Interviewer: The starting design is a nanobody against a VapC family toxin from a type II toxin-antitoxin system of an unclassified Mesorhizobium.

The target sequence: MVDSSVALNWVMPDEDRALTEDLMDIVATTGAVVPALFRIEVGNSLLMGARRKRIEDGYIHEALDLIGQLPLRVDKSGADYIWDTTIDLAAAYGLTLYDATYLESAIRLELPLATLDAGLARAAKLAGVPSPWPQQHV

The starting nanobody: QVQLVESGGGLVQAGGSLRLSCAASGFTYPIALMAWYRQAPGKEREWVAAIIVSSGSTKYADSVKGRFTISRDNAKNTVYLQMNSLKPEDTAVYYCYVLSEKYYWGQGTQVTVSA

This is the structural model for those sequences.
């Protein structure tokens, strides 16, 4: 599992890629899985980045195209758990429902979870979900 | 069927050395990463060392840097952990970890370091 924070790190011009550079080799080998909400989160973050002048408006589609070339697969079953297991995980670990969606998918699919969000990374560790590349936390 | 077979654990005096092995077999998908984790009684499982298969890049937990070395036999899908200058604090069950289409854990091997 790769969350939006990792995907954005790969395309945002002002982010330090030292945290995620080795992760690309791992993703190139096995691919990665994302929930259906991933595209909304990435798209919204790029829109907010342009609004705040972090990126140019013309870069939004270039960044989306770069992310779209990655070997990412969507967890098609994740939506079925949102009002059951996912919301219980959100409550248990103090997560947003958005972050808990990544955690639920990782647990159910037996996948590691890569994130730059310290709260989600901590919740994954407590739930027994490994990082794909240790020390990938901000 | 995927199998991870760990070996090399045991009892050793402080300052001694052990070499752990983990033989991976039955994988039909590429292996991206091999690693070692450990769990001491009453503590959470913690990362120790990892190696990326494609690049050979390695990382170590700060508590083991300079004492432990992770390596891999390219021909056998086997990962090793050479543990030198062992301390009582290194006492734990050591787990092999392999990432392919999903992650896999070994059964663990006990390492006990006596004072």
């Amino acid at each position: 599992m790769v969350d939006s924070s990792v995907a954005l790190n790969w395309v945002m011009p002002d982010e330090d890629r030292a945290l995620t550079e080795d992760l690309m080799d791992i993703v190139a080998t096995t691919g990665a899985v994302v929930p259906a909400l991933f595209r909304i989160e990435v798209g919204n973050s790029l829109l907010m980045g342009a609004r705040r002048k972090r990126i140019e408006d013309g870069y939004i589609h270039e960044a989306l195209d770069l992310i779209g070339q990655l070997p990412l697969r969507v967890d098609k079953s994740g939506a079925d758990y949102i009002w059951d297991t996912t919301i219980d995980l959100a409550a248990a670990y103090g997560l947003t429902l958005y972050d808990a969606t990544y955690l639920e998918s990782a647990i159910r699919l037996e996948l590691p979870l890569a994130t730059l969000d310290a709260g989600l990374a901590r919740a994954a560790k407590l739930a027994g979900v490994p990082s794909p590349w240790p020390q990938q936390h901000v | 069927q995927v199998q991870l077979v760990e070996s090399g654990g045991g009892l050793v005096q402080a300052g001694g050395s052990l070499r752990l092995s983990c033989a991976a077999s039955g994988f039909t998908y590429p292996i991206a990463l091999m690693a070692w984790y450990r769990q001491a009684p009453g503590k959470e499982r913690e990362w120790v060392a990892a190696i990326i298969v494609s690049s050979g890049s390695t990382k170590y937990a700060d508590s083991v840097k300079g004492r432990f070395t992770i390596s891999r036999d390219n021909a056998k899908n086997t990962v090793y952990l050479q543990m030198n200058s062992l301390k009582p604090e290194d006492t734990a069950v050591y787990y092999c970890y392999v990432l392919s289409e999903k992650y896999y854990w070994g059964q663990g091997t006990q390492v006990t370091v006596s004072a």

How does it sit on the toxin?

Designer: All structures and outcomes here are computed predictions, with no experimental measurement behind them. Numbering is sequential along each chain and follows no antibody scheme.

The binder's Leu33, Ala50, Ile52 and Lys59 gather around target Trp133, with framework Trp47 against the neighbouring target Pro134. Binder Ala32 and Ile52 also lie along a target helix carrying Asp22, Ile26 and Thr29. In CDR3, Tyr97, Leu99 and Tyr103 cover a nonpolar patch made of target Leu111, Pro112, Pro130 and Pro132. Target Glu110 forms a salt bridge with binder Lys102 and a backbone hydrogen bond with binder Tyr103.

Interviewer: What does the binder mutation A50K do?

Designer: Predicted affinity decreases sharply. Ala50 in CDR2 rests against target Trp133, and with lysine there the nanobody has no reliable placement. A long, charged side chain probably cannot fit where a methyl group meets the indole ring.

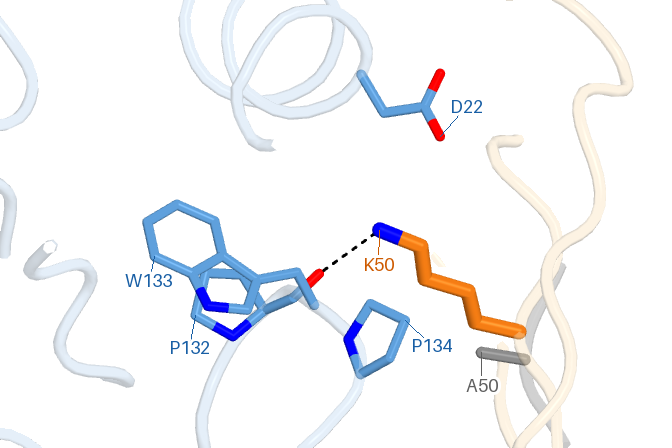
A50K near target Trp133 and Pro134, with the old side chain gray, the new one orange and target residues blue. Only one of the repeated predictions is pictured each time, with dashes for its possible hydrogen bonds; some don't hold up in repeat predictions, and the text doesn't count them.

Interviewer: And L33M, in CDR1?

Designer: It scores about level with the starting design. Leucine touches target Trp133, while the more flexible methionine also reaches target Ile26. That extra contact brings no clear gain in this trial, so leucine stays.

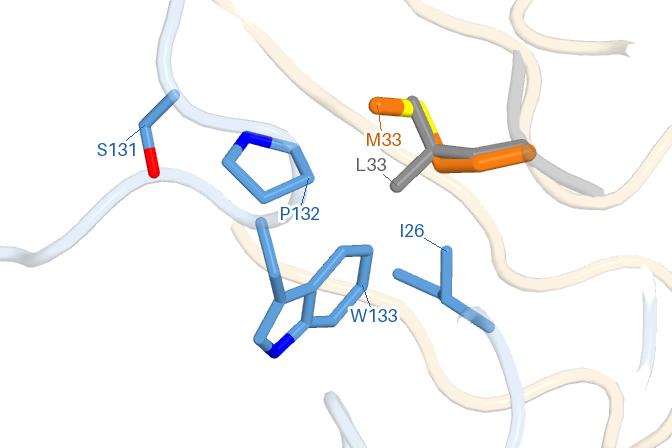
L33M beside target Ile26, Pro132 and Trp133.

Interviewer: How does S57Y fare?

Designer: It underperforms in silico. Ser57 in CDR2 only grazes target Asp22 and Trp133, whereas tyrosine lies against both. Covering an acidic group without supplying a countercharge may cost more than the added contact returns.

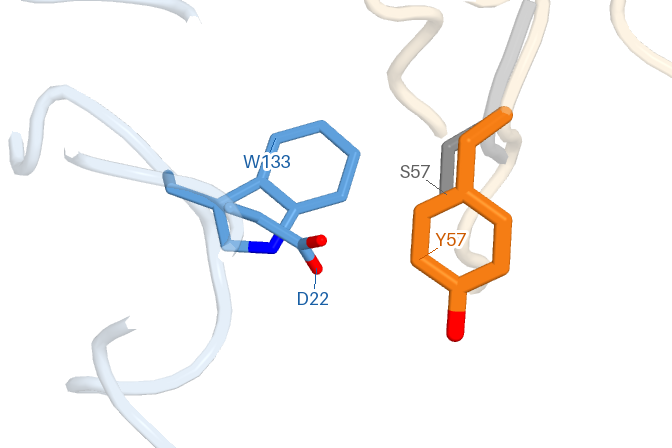
S57Y with target Asp22 and Trp133.

Interviewer: What about Y103R in CDR3?

Designer: The modelled interface deteriorates badly. Tyr103 spans target Glu110, Leu111, Pro112 and Pro130, and the arginine variant yields no trustworthy complex. Despite the nearby glutamate, this largely nonpolar surface seems to suit a ring better than a flexible, charged chain.

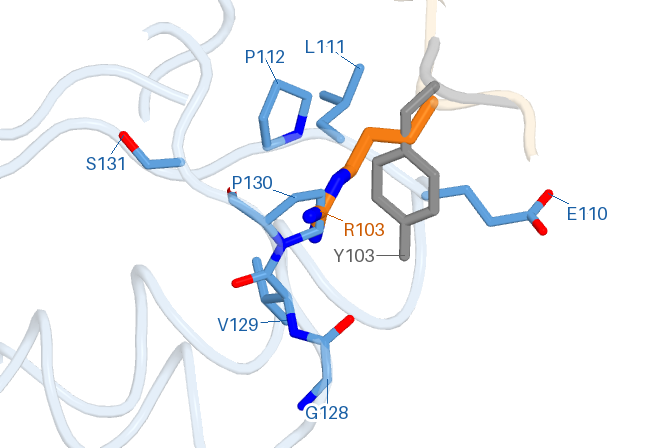
Y103R laid onto the earlier design's pose, near target Glu110, Leu111, Pro112 and Pro130.

Interviewer: Suppose two positions change together, as in I51W/E101V.

Designer: That pair scores far below the starting design. Binder Ile51 originally just brushes target Trp133, as binder Glu101 does target Leu111, and the variant cannot be placed with confidence. Such faint contacts don't explain the loss. Altered loop shapes might, but neither mutation can be singled out.

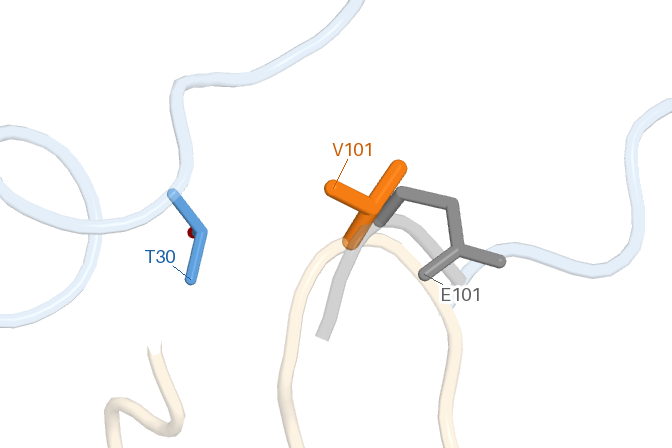
E101V with target Thr30.

Interviewer: What happens with S57K/K59R?

Designer: Predicted affinity increases, and this becomes the working design. Where serine hardly reached the target, Lys57 forms a salt bridge with target Asp22. Arg59 keeps the old lysine's contact with target Trp133, adds target Gln135, and hydrogen bonds to the target backbone at Trp133 and Pro134. A positive charge suits the acidic helix, and arginine's guanidinium is a good donor to backbone carbonyls. Either mutation or both could account for the gain.

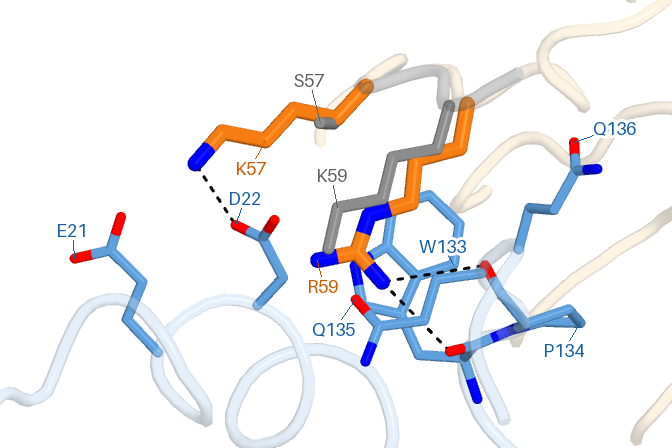
S57K/K59R with target Asp22, Trp133, Pro134 and Gln135.

Interviewer: How does Y97D compare with that?

Designer: It falls far below the working design in silico. Binder Tyr97 lies against target Pro130, and with aspartate no dependable binding mode emerges. Aromatic rings pair well with proline, so a short carboxylate probably removes useful packing while putting charge beside a nonpolar surface.

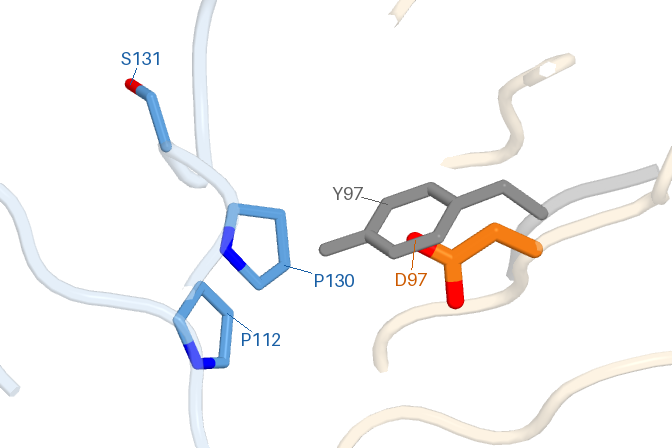
Y97D near target Pro112, Pro130 and Ser131.

Interviewer: And S54Q/S55M, in CDR2?

Designer: The modelled interface deteriorates. Both serines skim target Asp25, and Ser54 also skims target Thr29. Afterwards Gln54 retains only the faint Thr29 contact, while Met55 settles against Asp25. Elsewhere, binder Lys57 gains a salt bridge to target Glu21, but binder Arg59 loses its hydrogen bond to the target's Trp133 backbone. That loss, or a greasy side chain against an acid, may outweigh the gains.

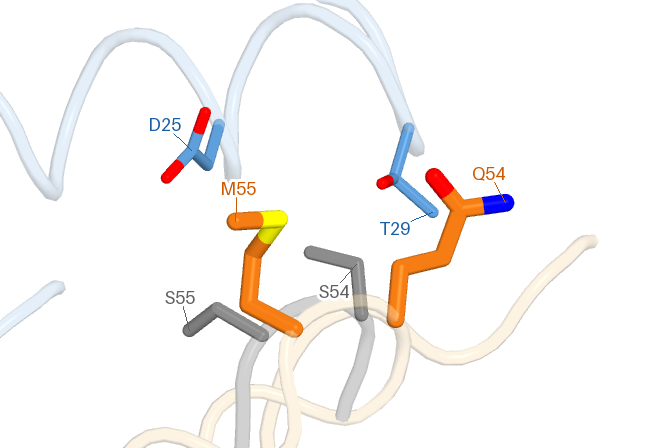
S54Q/S55M beside target Asp25 and Thr29.

Interviewer: What comes of S55F/Y103P?

Designer: A large decrease in predicted affinity, with no credible pose. Binder Ser55 has little contact with target Asp25 to lose, but binder Tyr103 supplies both ring packing and the backbone bond to target Glu110. Proline has no amide hydrogen and restricts the backbone, making it a plausible cause, although the phenylalanine may contribute.

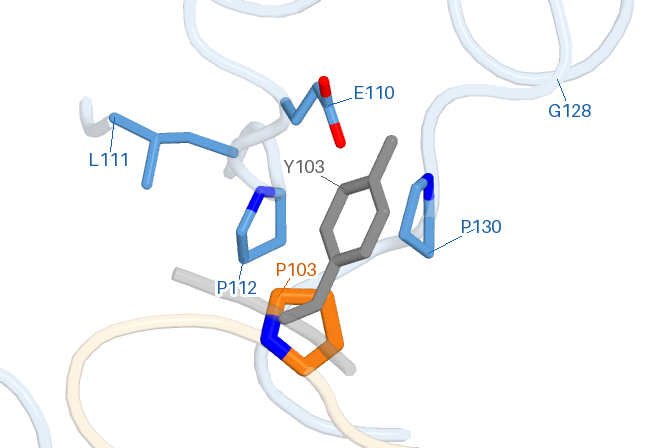
Y103P among target Glu110, Leu111, Pro112 and Pro130.

Interviewer: What does Y103H do at that position?

Designer: It outperforms the working design in silico and is carried forward. Histidine preserves the backbone bond to target Glu110 and the contacts with target Glu110, Leu111, Pro112 and Pro130. Nearby, binder Trp105 now meets target Pro130, while binder Leu99 loses touch with target Pro132. The contacts don't clearly explain the gain. Since arginine fares poorly here, a flat ring seems to matter, and the smaller one may fit more comfortably.

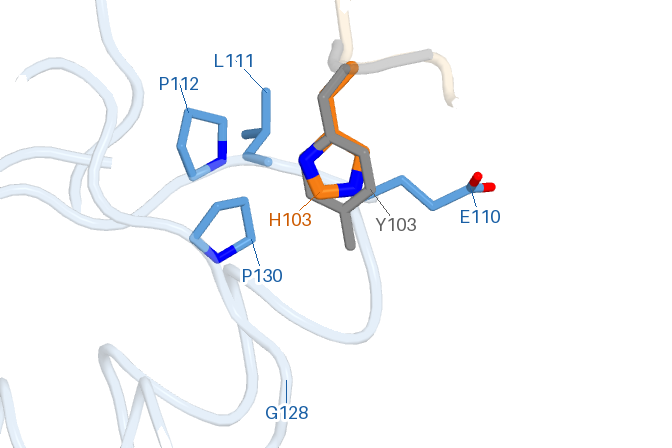
Y103H with target Glu110, Leu111, Pro112 and Pro130.

Interviewer: Back in CDR2, what about I52T?

Designer: Predicted affinity decreases steeply. Isoleucine touches target Asp22, Ile26 and Trp133, linking the helix to the tryptophan. Threonine keeps the latter two but no longer reaches Asp22. Being smaller and more polar, it probably fills this hydrophobic junction less well.

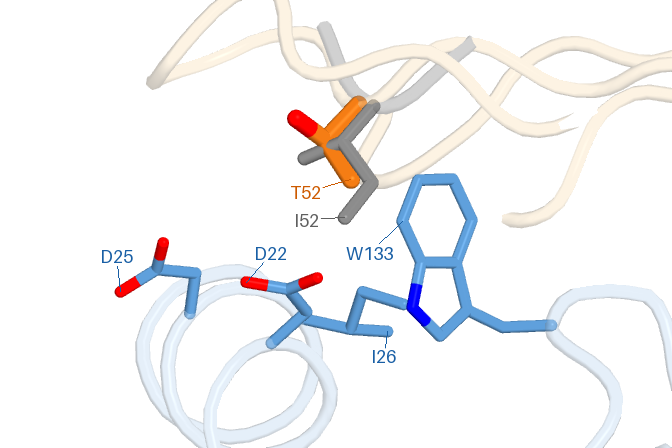
I52T near target Asp22, Ile26 and Trp133.

Interviewer: How does S100A turn out?

Designer: Predicted affinity is essentially unchanged. Serine and alanine alike make only glancing contact with target Thr30, suggesting that this CDR3 hydroxyl contributes little. The working design keeps serine.

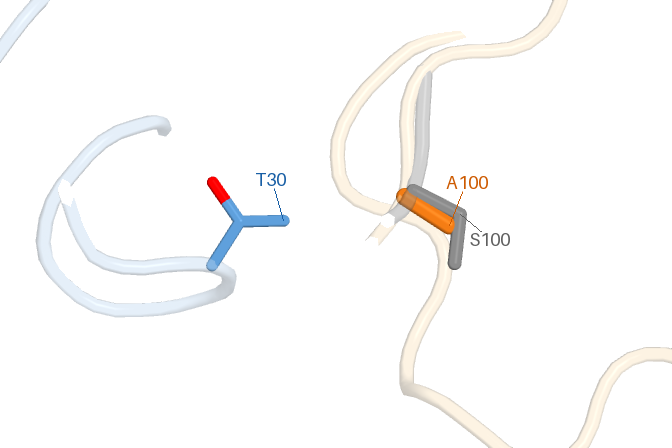
S100A beside target Thr30.

Interviewer: And K102R?

Designer: The two versions perform about equally in silico. Either side chain lies against target Glu110 and forms the salt bridge, so the shared positive charge appears sufficient. Binder Trp47 picks up target Gln135 without evident benefit, and lysine is retained.

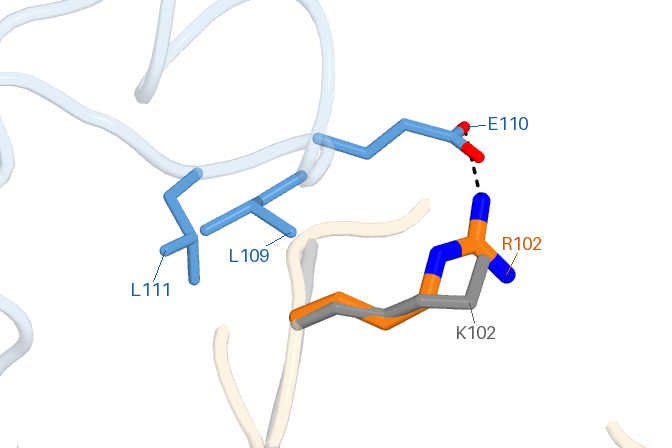
K102R with target Leu109, Glu110 and Leu111.

Interviewer: What is the effect of L99M?

Designer: It scores far below the working design. Leu99 in CDR3 contacts target Pro112, and methionine extends that to target Ile26 and Pro132. The contacts alone don't account for the drop. Perhaps the compact, branched leucine supports the loop in a way that a flexible chain cannot.

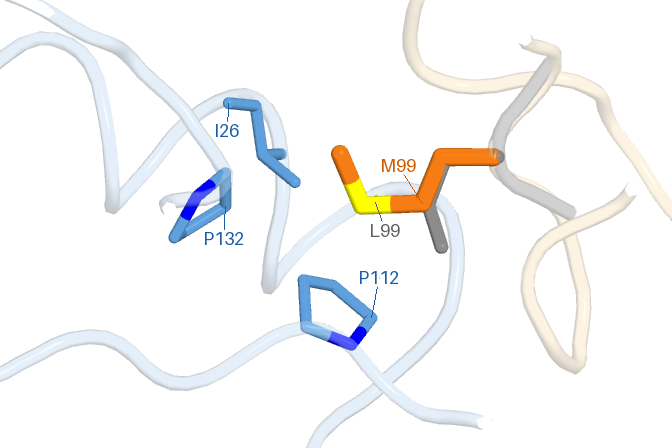
L99M among target Ile26, Pro112 and Pro132.

Interviewer: What about L33M on the current working design?

Designer: The modelled interface improves, and the mutation is kept. Leucine touches only target Trp133, whereas methionine reaches target Ile26, Pro132 and Trp133. Binder Trp47 also gains target Gln135. In the earlier, neutral trial, methionine did not reach Pro132. The mutations adopted since then may seat the nanobody so that its longer reach becomes useful.

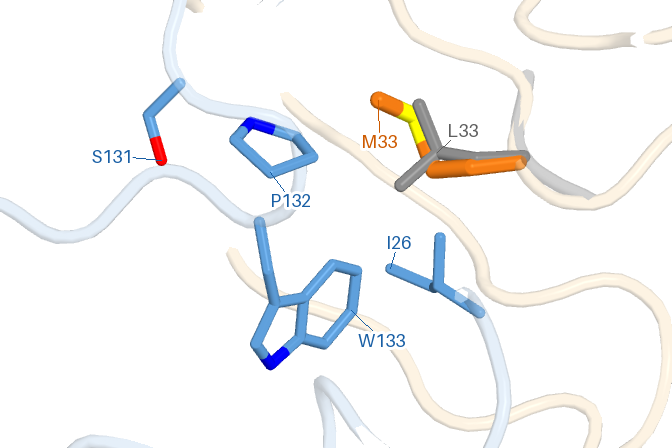
L33M with target Ile26, Pro132 and Trp133.

Interviewer: How does I51F fare?

Designer: It underperforms by a wide margin in silico and is dropped. Ile51 scarcely meets target Trp133, and phenylalanine makes no lasting target contact. Around it, binder Met33 and Ala50 both lose Trp133, and binder Trp47 loses target Gln135. Binder Tyr37 gains a hydrogen bond to the target's Ser131 backbone, and binder Arg59 gains a salt bridge to target Asp22 and contact with target Pro134. The bulkier residue probably shifts CDR2 and loosens the enclosure of Trp133, which the new contacts do not offset.

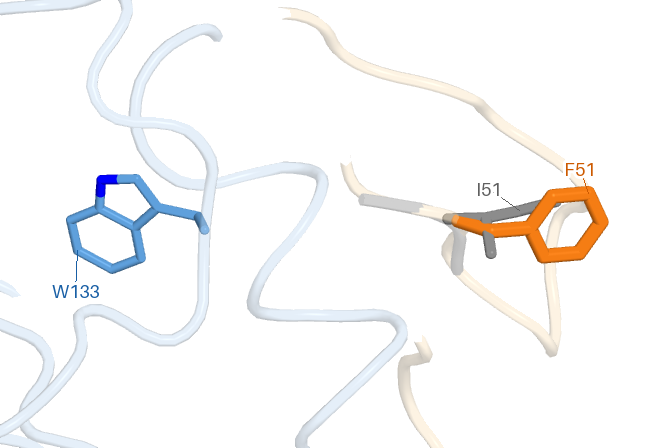
I51F near target Trp133.

Interviewer: Which design comes out best overall?

Designer: The one carrying L33M/S57K/K59R/Y103H. It scores far above the start, and its interface is predicted with confidence. Binder Leu99 again touches target Pro132 in this model. At the edges, framework Arg45 hydrogen bonds to the backbone of target Gly128, and the backbone of framework Asp62 bonds to target Gln136.

Its sequence: QVQLVESGGGLVQAGGSLRLSCAASGFTYPIAMMAWYRQAPGKEREWVAAIIVSSGKTRYADSVKGRFTISRDNAKNTVYLQMNSLKPEDTAVYYCYVLSEKHYWGQGTQVTVSA

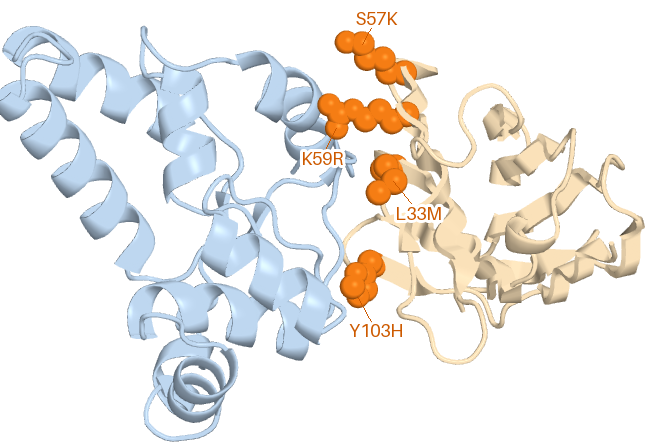
The whole final complex, with the target pale blue, the binder pale orange and the side chains of L33M/S57K/K59R/Y103H as orange spheres.

Interviewer: So what does this target want from a binder?

Designer: The predictions favor a close nonpolar fit around target Trp133 and Ile26, with a small alanine at binder position 50, isoleucine at 52 and, alongside the other adopted mutations, methionine at 33. Next to these they favor binder Lys57 and Arg59 as a pair, facing target Asp22 and the backbone of target Trp133 and Pro134.

On the target's proline-rich patch, they favor binder Tyr97, a branched Leu99 and a flat ring at 103, preferably histidine, with its backbone bond to target Glu110 intact. Lysine or arginine serves at 102, and serine or alanine at 100.

They disfavor lysine at 50, aspartate at 97 and arginine at 103, all of which put charge against nonpolar surface. They also disfavor tyrosine at 57, threonine at 52, methionine at 99, bulky aromatics at 51 and probably proline at 103. Added contact alone is a poor guide to predicted affinity here, since the side chain's shape and charge also have to suit the surface it meets.